# Editing a nanobody against a Lachnospiraceae excisionase

The target is an excisionase from Lachnospiraceae, possibly a single domain of the protein.

Target sequence: MYTHHNKEFDVRISEKPTLTVYEAAAYTGIGIEKLVKISEEPGTDLVIFVGKKRLFKRKKLEEFLETHDSA

Starting nanobody (VHH, 118 residues): QVQLQESGGGLVQAGGSLRLSCAASGTSVSSIPLGWYRQAPGKERELVAGIYIGGGTEYADSVKSRFTISRDNAKNTVYLQMNSLKPEDTAVYYCAADENDRGRFDYWGQGTQVTVSS

Computed backbone of the complex, before any changes:
């Protein structure tokens, strides 16, 4: 089945270019509600939408953490 | 369209147990985050337990160790096992889902009443 084939390519969060908000929370230690609020602020470049689905850009999220003392 | 139907609520004495069920249709419970919320009279709706795609769970401090969330992918159903029930657990319990990974629950069931008598 096609879904089983995708799951057989088990990619670590640190290797994925995009993350769900739940993966981003696990990766960063930032709460889900906070990540959603940050992603909705004008001028941020943290997310891409694929249809209705919100995905965080992992490298941009890492850059955000490197350049901010608080969120 | 995602639909959620709760069942298993009722009246139970303090110290007792109940198992709530949330039957889903229009989606697979294995592919989206789901949670149980409750709302007592005069209070705001609060998260009780959540279960995420990777199997991670979270619980409100007030129910930790007493409640367990789980899912049965074959039955497309999420459960809340509630043990050692207290009168303060009395509330309407709602199943909710985040179908689009937006970090907010956007689909809700109708709710099931749980009443814990002393």
């Amino acid at each position: 089945m096609y879904t089983h084939h995708n799951k057989e390519f088990d990619v670590r969060i640190s290797e994925k270019p995009t993350l769900t908000v739940y993966e981003a929370a696990a990766y960063t230690g930032i709460g889900i509600e906070k990540l959603v609020k940050i992603s909705e602020e004008p001028g941020t470049d943290l997310v891409i939408f694929v249809g209705k689905k919100r995905l965080f850009k992992r490298k941009k999220l890492e850059e955000f953490l490197e350049t901010h003392d608080s969120a | 369209q995602v639909q959620l139907q709760e069942s298993g609520g009722g009246l139970v004495q303090a110290g007792g147990s109940l198992r709530l069920s949330c039957a889903a249709s229009g989606t697979s419970v294995s592919s989206i985050p789901l949670g149980w919320y409750r709302q007592a009279p005069g209070k705001e709706r609060e998260l009780v337990a959540g279960i995420y795609i990777g199997g991670g769970t979270e619980y409100a401090d007030s129910v930790k160790s007493r409640f367990t969330i789980s899912r049965d992918n074959a039955k497309n159903t999420v459960y809340l096992q509630m043990n050692s029930l207290k009168p303060e657990d009395t509330a309407v319990y709602y199943c909710a889902a985040d179908e689009n990974d937006r970090g907010r629950f956007d689909y809700w069931g109708q709710g099931t009443q749980v009443t814990v008598s002393s």

Residues are numbered sequentially along each chain, without an antibody numbering scheme. The target site comprises Ile13, Val21, Tyr22, Glu23, Ala26, Ile32, Glu33 and Val36 in helices, Lys53 and Arg54 in strands, and Thr20, Gly31 and Lys52 in loops.

All structures and binding effects are model predictions, and experiments might show something different. Each trial makes one edit to the working design, the best nanobody so far. At first this is the starting sequence, which cannot be placed on the target with confidence.

## Trial 1: p.Arg102Glu

The edit reverses a charge in the binder's CDR3. Without a reliable starting pose, Arg102 has no contacts to assign. The variant ranks better and becomes the working design.

The backbone of Glu102 hydrogen-bonds to target Arg54. An acid plausibly suits the target's basic stretch of Lys52, Lys53 and Arg54 better than another positive charge does.

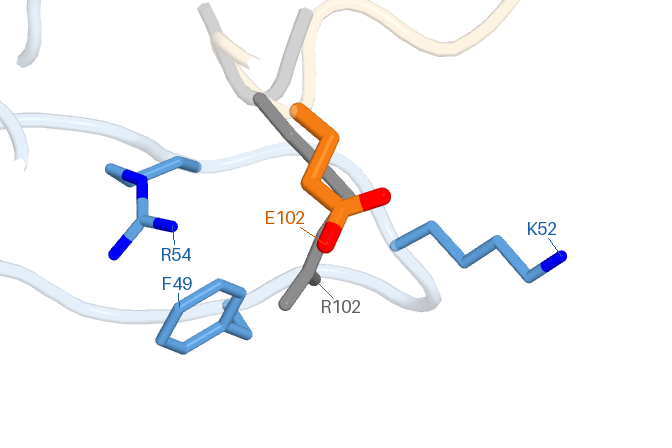
Close-up of p.Arg102Glu with target Phe49, Lys52 and Arg54, showing the old side chain in gray, the new one in orange and target residues in blue. Only one of the repeated predictions is pictured each time, with dashes for its possible hydrogen bonds; the text counts only contacts that most of the models share.

## Trial 2: p.Pro33Phe

Binder Pro33, in CDR1, rests against target Tyr22 and here becomes an aromatic residue. Predicted affinity falls sharply.

The model no longer settles on a pose. Phenylalanine could in principle stack with tyrosine, but it may need more room than this position offers.

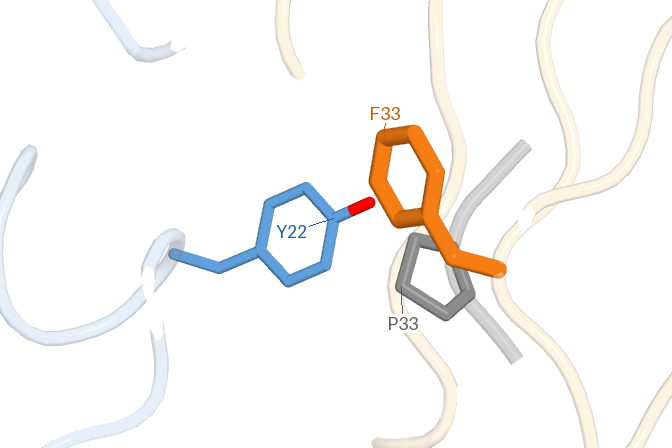
The p.Pro33Phe edit beside target Tyr22.

## Trial 3: p.Tyr52Met

In CDR2, binder Tyr52 lies against target Tyr22 and Ile32. With methionine in its place, the design scores below the working design.

Its placement becomes uncertain. Methionine is hydrophobic, but a flexible chain probably cannot cover both target residues as a flat ring does.

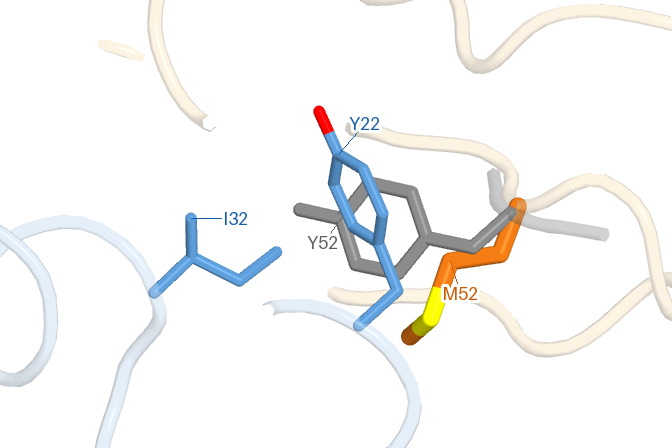
View of p.Tyr52Met with target Tyr22 and Ile32.

## Trial 4: p.Pro33Lys

Lysine replaces the binder proline that touches target Tyr22. This variant ranks worse.

No dependable pose emerges. A long, charged side chain may be hard to accommodate so close to the target's ring.

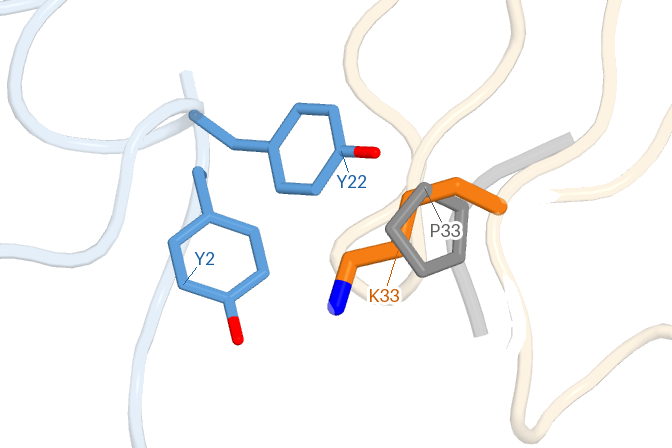
The p.Pro33Lys edit with target Tyr2 and Tyr22.

## Trial 5: p.Pro33Trp

The same contact between binder Pro33 and target Tyr22 now receives the largest side chain. The edit is predicted to destabilize the complex.

The binding geometry is again unresolved. Crowding is a possible cause, though size alone cannot explain why tryptophan costs less than phenylalanine.

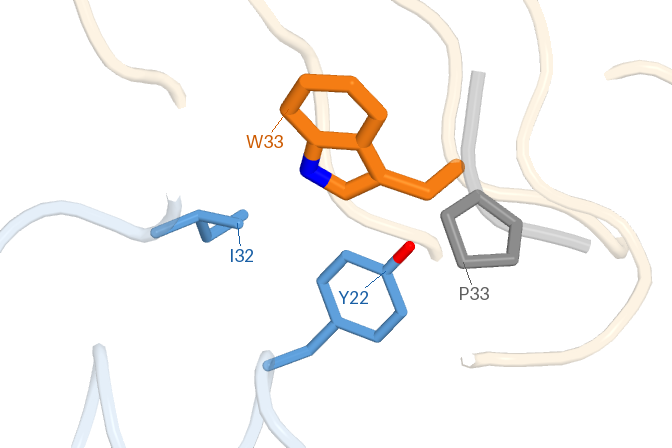
Close-up of p.Pro33Trp with target Tyr22 and Ile32.

## Trial 6: p.Pro33Leu

Binder Pro33, against target Tyr22, changes to leucine, which is nonpolar but not aromatic. The result scores far below the working design.

The nanobody loses its defined placement, suggesting that extra hydrophobic surface is not what this position needs.

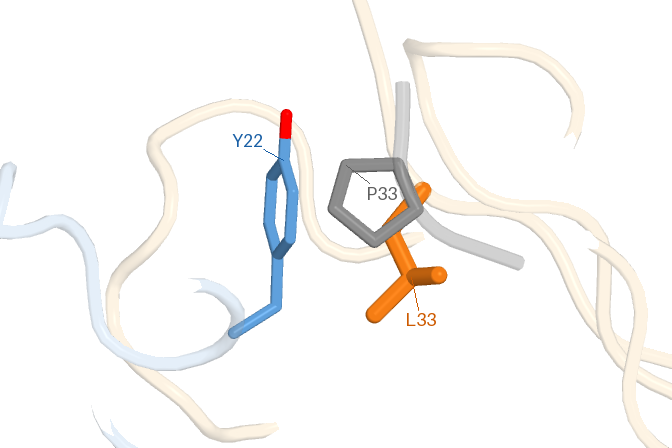
Position of p.Pro33Leu relative to target Tyr22.

## Trial 7: p.Asn100Phe

Binder Asn100, in CDR3, packs against target Lys52. When phenylalanine takes over, predicted affinity falls.

Phe100 still touches that lysine, so no lost contact accounts for the drop. A polar amide may be a better neighbor for the charged residue than a nonpolar ring.

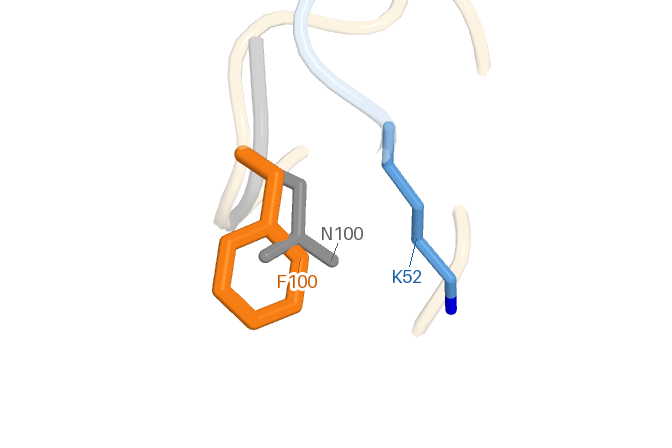
The p.Asn100Phe edit next to target Lys52.

## Trial 8: p.Tyr52Glu

Glutamate replaces the binder tyrosine that spans target Tyr22 and Ile32. The design ranks worse.

It has no trustworthy pose. The likely cost is losing the ring and bringing a charge to a largely nonpolar patch.

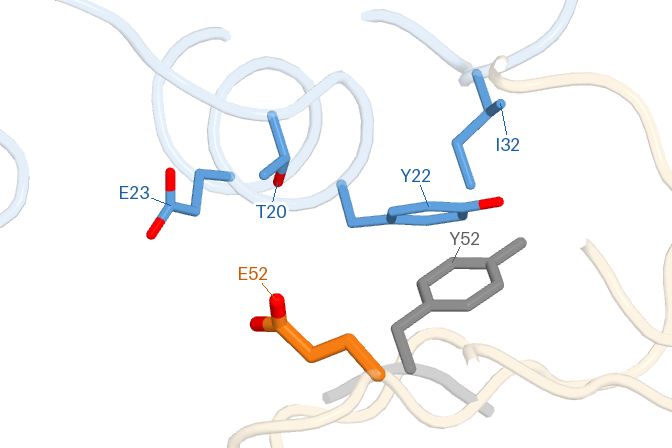
View of p.Tyr52Glu with target Thr20, Tyr22, Glu23 and Ile32.

## Trial 9: p.Asp101Trp

Binder Asp101, in CDR3, packs against target Lys53, forms a salt bridge with it, and shares a backbone-to-backbone hydrogen bond with target Arg54. Changing it to tryptophan is predicted to stabilize the complex greatly, and the edit joins p.Arg102Glu in the working design.

Trp101 gives up the salt bridge but keeps the backbone bond and the packing on Lys53, and it also reaches target Thr20 and Tyr22. Binder Glu102 gains a salt bridge with Arg54. The broad indole ring probably helps by linking the target's strand to the Tyr22 patch, burying enough surface to outweigh the lost ion pair.

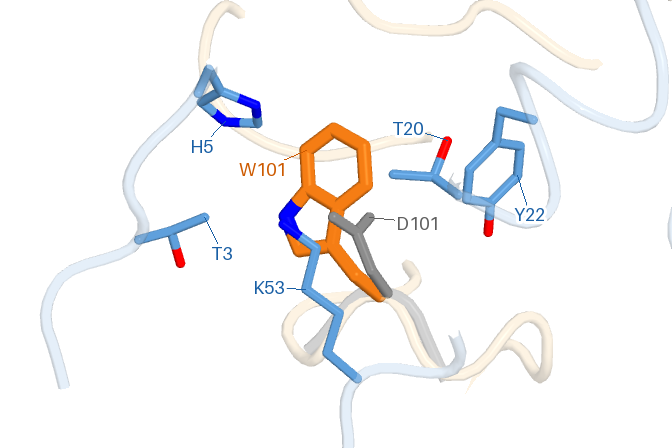
The p.Asp101Trp edit with target Thr3, His5, Thr20, Tyr22 and Lys53.

## Trial 10: p.Arg104Trp

Binder Arg104, also in CDR3, forms a salt bridge with target Glu40 while sitting near the like charge of target Arg54. With tryptophan here, the design ranks far worse.

The pose becomes unreliable. Losing the attraction to Glu40, or having to fit a rigid ring, may cost more than is saved by removing the repulsion.

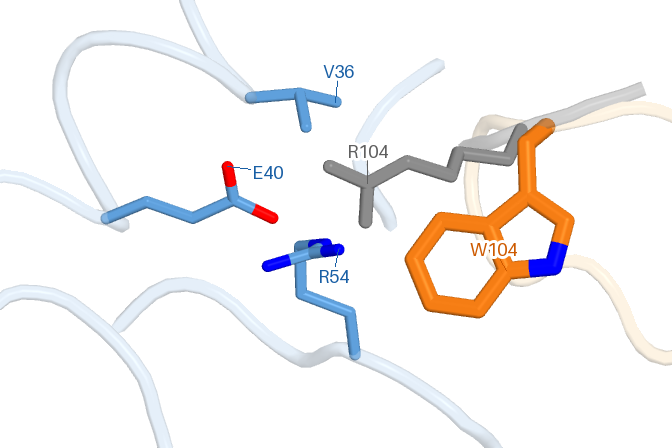
Close-up of p.Arg104Trp with target Val36, Glu40 and Arg54.

## Trial 11: p.Phe105Leu

Binder Phe105 makes a hydrophobic contact from CDR3 to target Ile32. Leucine, a smaller nonpolar residue, is substituted, and predicted affinity falls steeply.

The model cannot place the variant reliably. The contact seems to depend on the ring's shape or reach as well as its hydrophobicity.

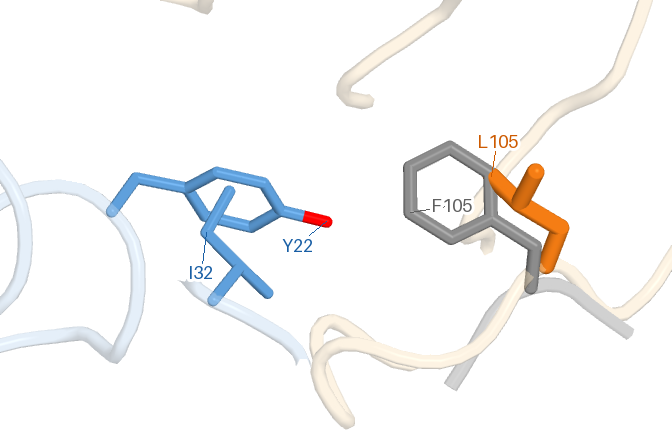
The p.Phe105Leu edit with target Tyr22 and Ile32.

## Trial 12: p.Phe105Trp

This edit enlarges the binder ring that meets target Ile32. The variant scores well below the working design, a large drop.

No clear binding mode remains. With both a smaller and a larger side chain faring poorly, the space around Phe105 appears closely fitted.

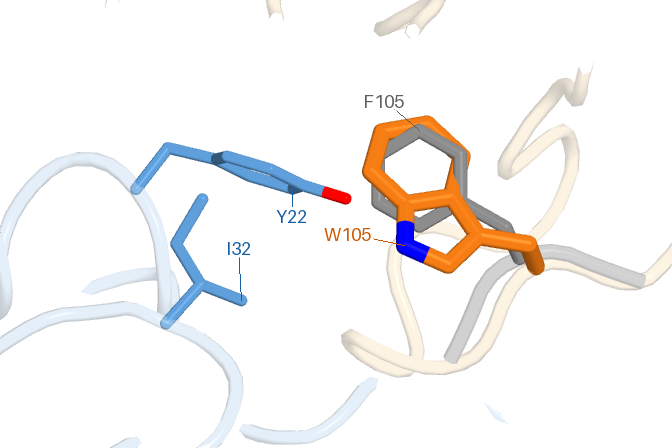
View of p.Phe105Trp with target Tyr22 and Ile32.

## Trial 13: p.Pro33Val

Valine, close to proline in size, takes the binder position against target Tyr22. It is predicted to destabilize the complex severely.

The pose is uncertain once more. Bulk is an unlikely explanation here; branching next to the backbone or the side chain's nonpolar character may be responsible.

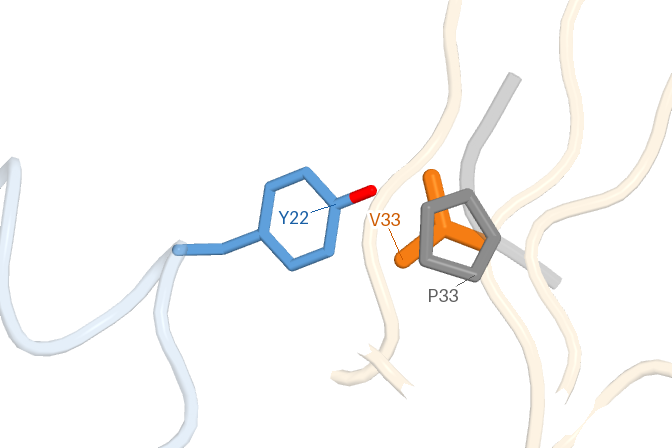
The p.Pro33Val edit beside target Tyr22.

## Trial 14: p.Phe105Tyr

A single hydroxyl is added to binder Phe105, the ring lying on target Ile32. The design ranks far worse.

Tyr105 loses the packing on Ile32 and only grazes target Tyr22. The hydroxyl may lack room or a hydrogen-bond partner, displacing the ring.

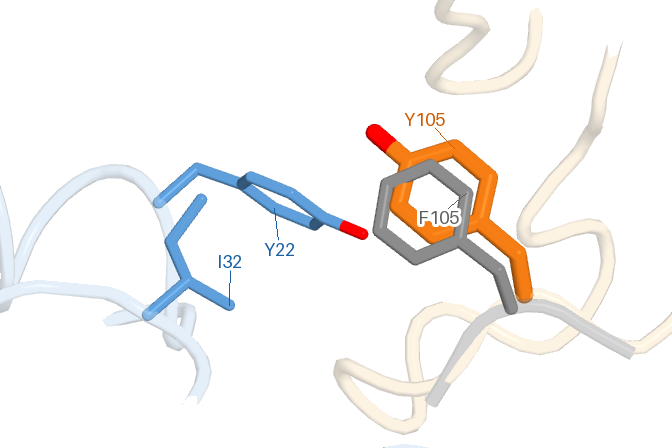
Close-up of p.Phe105Tyr with target Tyr22 and Ile32.

## Trial 15: p.Pro33Asn

Binder Pro33, the neighbor of target Tyr22, becomes a small polar amide. Predicted affinity rises, and the working design now carries p.Pro33Asn along with p.Arg102Glu and p.Asp101Trp.

Asn33 packs against Tyr22 as proline did, so the contacts do not explain the gain. A compact, polar side chain may suit the local loop shape or solvent exposure. Proline's rigidity does not appear essential.

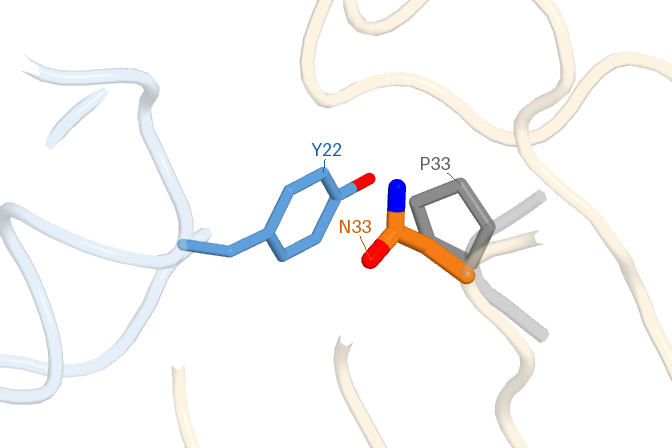
Position of p.Pro33Asn relative to target Tyr22.

## Trial 16: p.Asn100Ile

Isoleucine, branched and nonpolar, replaces binder Asn100 against target Lys52. The variant scores far below the working design.

Ile100 keeps the lysine contact, but elsewhere binder Glu102 moves near the like charge of target Glu40, and binder Phe105 picks up target Tyr22. These shifts suggest that CDR3 settles differently, with an added repulsion that may contribute to the loss.

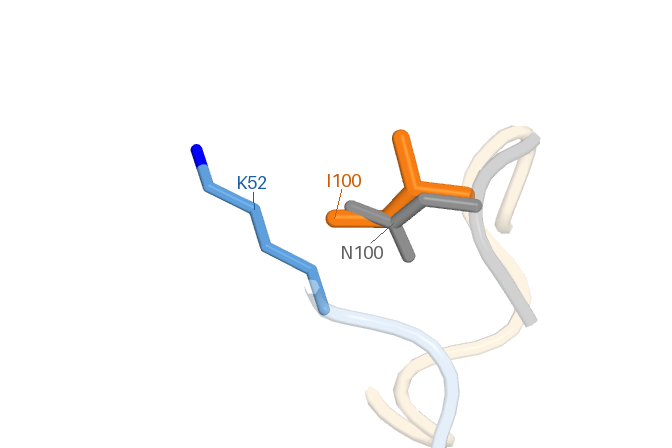
The p.Asn100Ile edit next to target Lys52.

## Trial 17: p.Asn100Gln

Binder Asn100, touching target Lys52, is lengthened by one carbon while keeping its amide. Predicted affinity is essentially unchanged, and the working design retains asparagine.

Gln100 packs against the same lysine. All the residues tried here make that contact, yet the amides fare best, suggesting that polarity matters more than exact length.

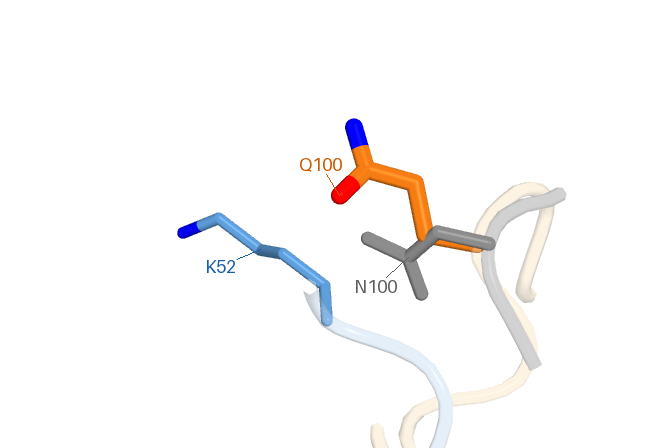
View of p.Asn100Gln with target Lys52.

## Trial 18: p.Tyr52Lys

Lysine replaces binder Tyr52 over target Tyr22 and Ile32. The edit is predicted to destabilize the complex strongly.

The variant cannot be positioned with confidence. Neutral, acidic and basic replacements have all lost ground, which points to the missing ring as the shared cause.

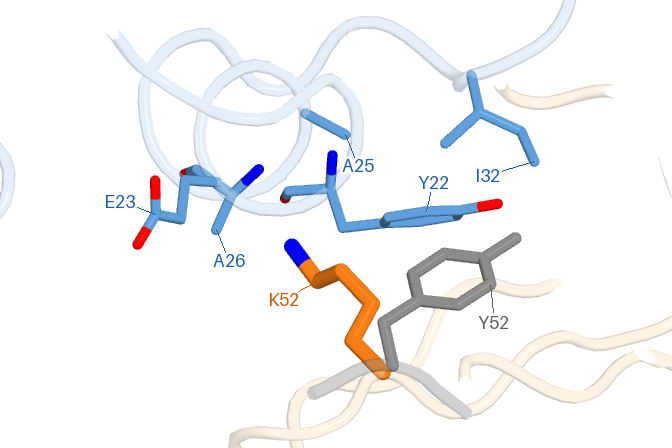
The p.Tyr52Lys variant laid onto the earlier design's pose, with target Tyr22, Glu23, Ala25, Ala26 and Ile32.

## Trial 19: p.Phe105Arg

Binder Phe105, on target Ile32, becomes a positively charged arginine. The design ranks much worse.

No convincing pose is found. A flexible, charged side chain is probably a poor substitute for a fitted ring against isoleucine.

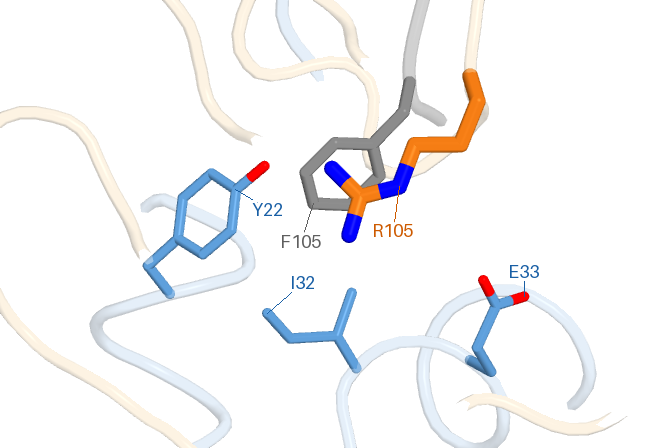
The p.Phe105Arg edit with target Tyr22, Ile32 and Glu33.

## The final design

The best design overall comes from trial 15 and carries p.Pro33Asn, p.Asp101Trp and p.Arg102Glu. It ranks far better than the start, and its predicted interface is moderately confident.

Final sequence: QVQLQESGGGLVQAGGSLRLSCAASGTSVSSINLGWYRQAPGKERELVAGIYIGGGTEYADSVKSRFTISRDNAKNTVYLQMNSLKPEDTAVYYCAADENWEGRFDYWGQGTQVTVSS

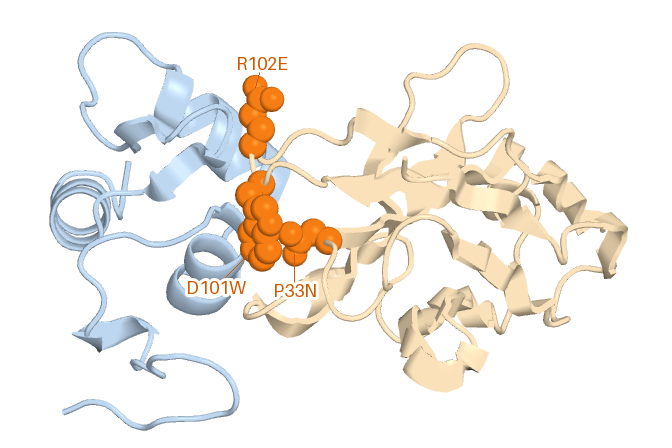
The final complex, with the target in pale blue, the binder in pale orange and side chains that differ from the start as orange spheres.

## What this target wants from a binder

The predictions favor covering target Tyr22 and Ile32 with well-fitted rings. Binder Tyr52 touches both, Phe105 rests on Ile32, and Trp101, the largest single gain, links Thr20 and Tyr22 to Lys53. Several untested binder residues complete this patch. Asp98 packs against and hydrogen-bonds to Tyr22, framework Leu47 touches Ile32, framework Tyr37 hydrogen-bonds to target Glu33, and Glu58 meets Gly31 and bonds to the backbone of Ile32.

Along the target's basic stretch, the predictions favor an amide at binder position 100 against Lys52, and glutamate over arginine at 102. Both Trp101 and Glu102 use their backbones to hydrogen-bond to target Arg54. Arginine is preferred to tryptophan at binder position 104 despite lying near Arg54. The earlier salt bridges of Glu102 and Arg104 are absent from the final model, so they are less certain anchors than the backbone bonds.

At binder position 33, compact, polar asparagine is favored, followed by proline. The predictions argue against aromatic, branched nonpolar or long charged residues there, nonpolar residues at 100, and removal of the ring at 52. They also disfavor every replacement tried for Phe105, even one as close as tyrosine.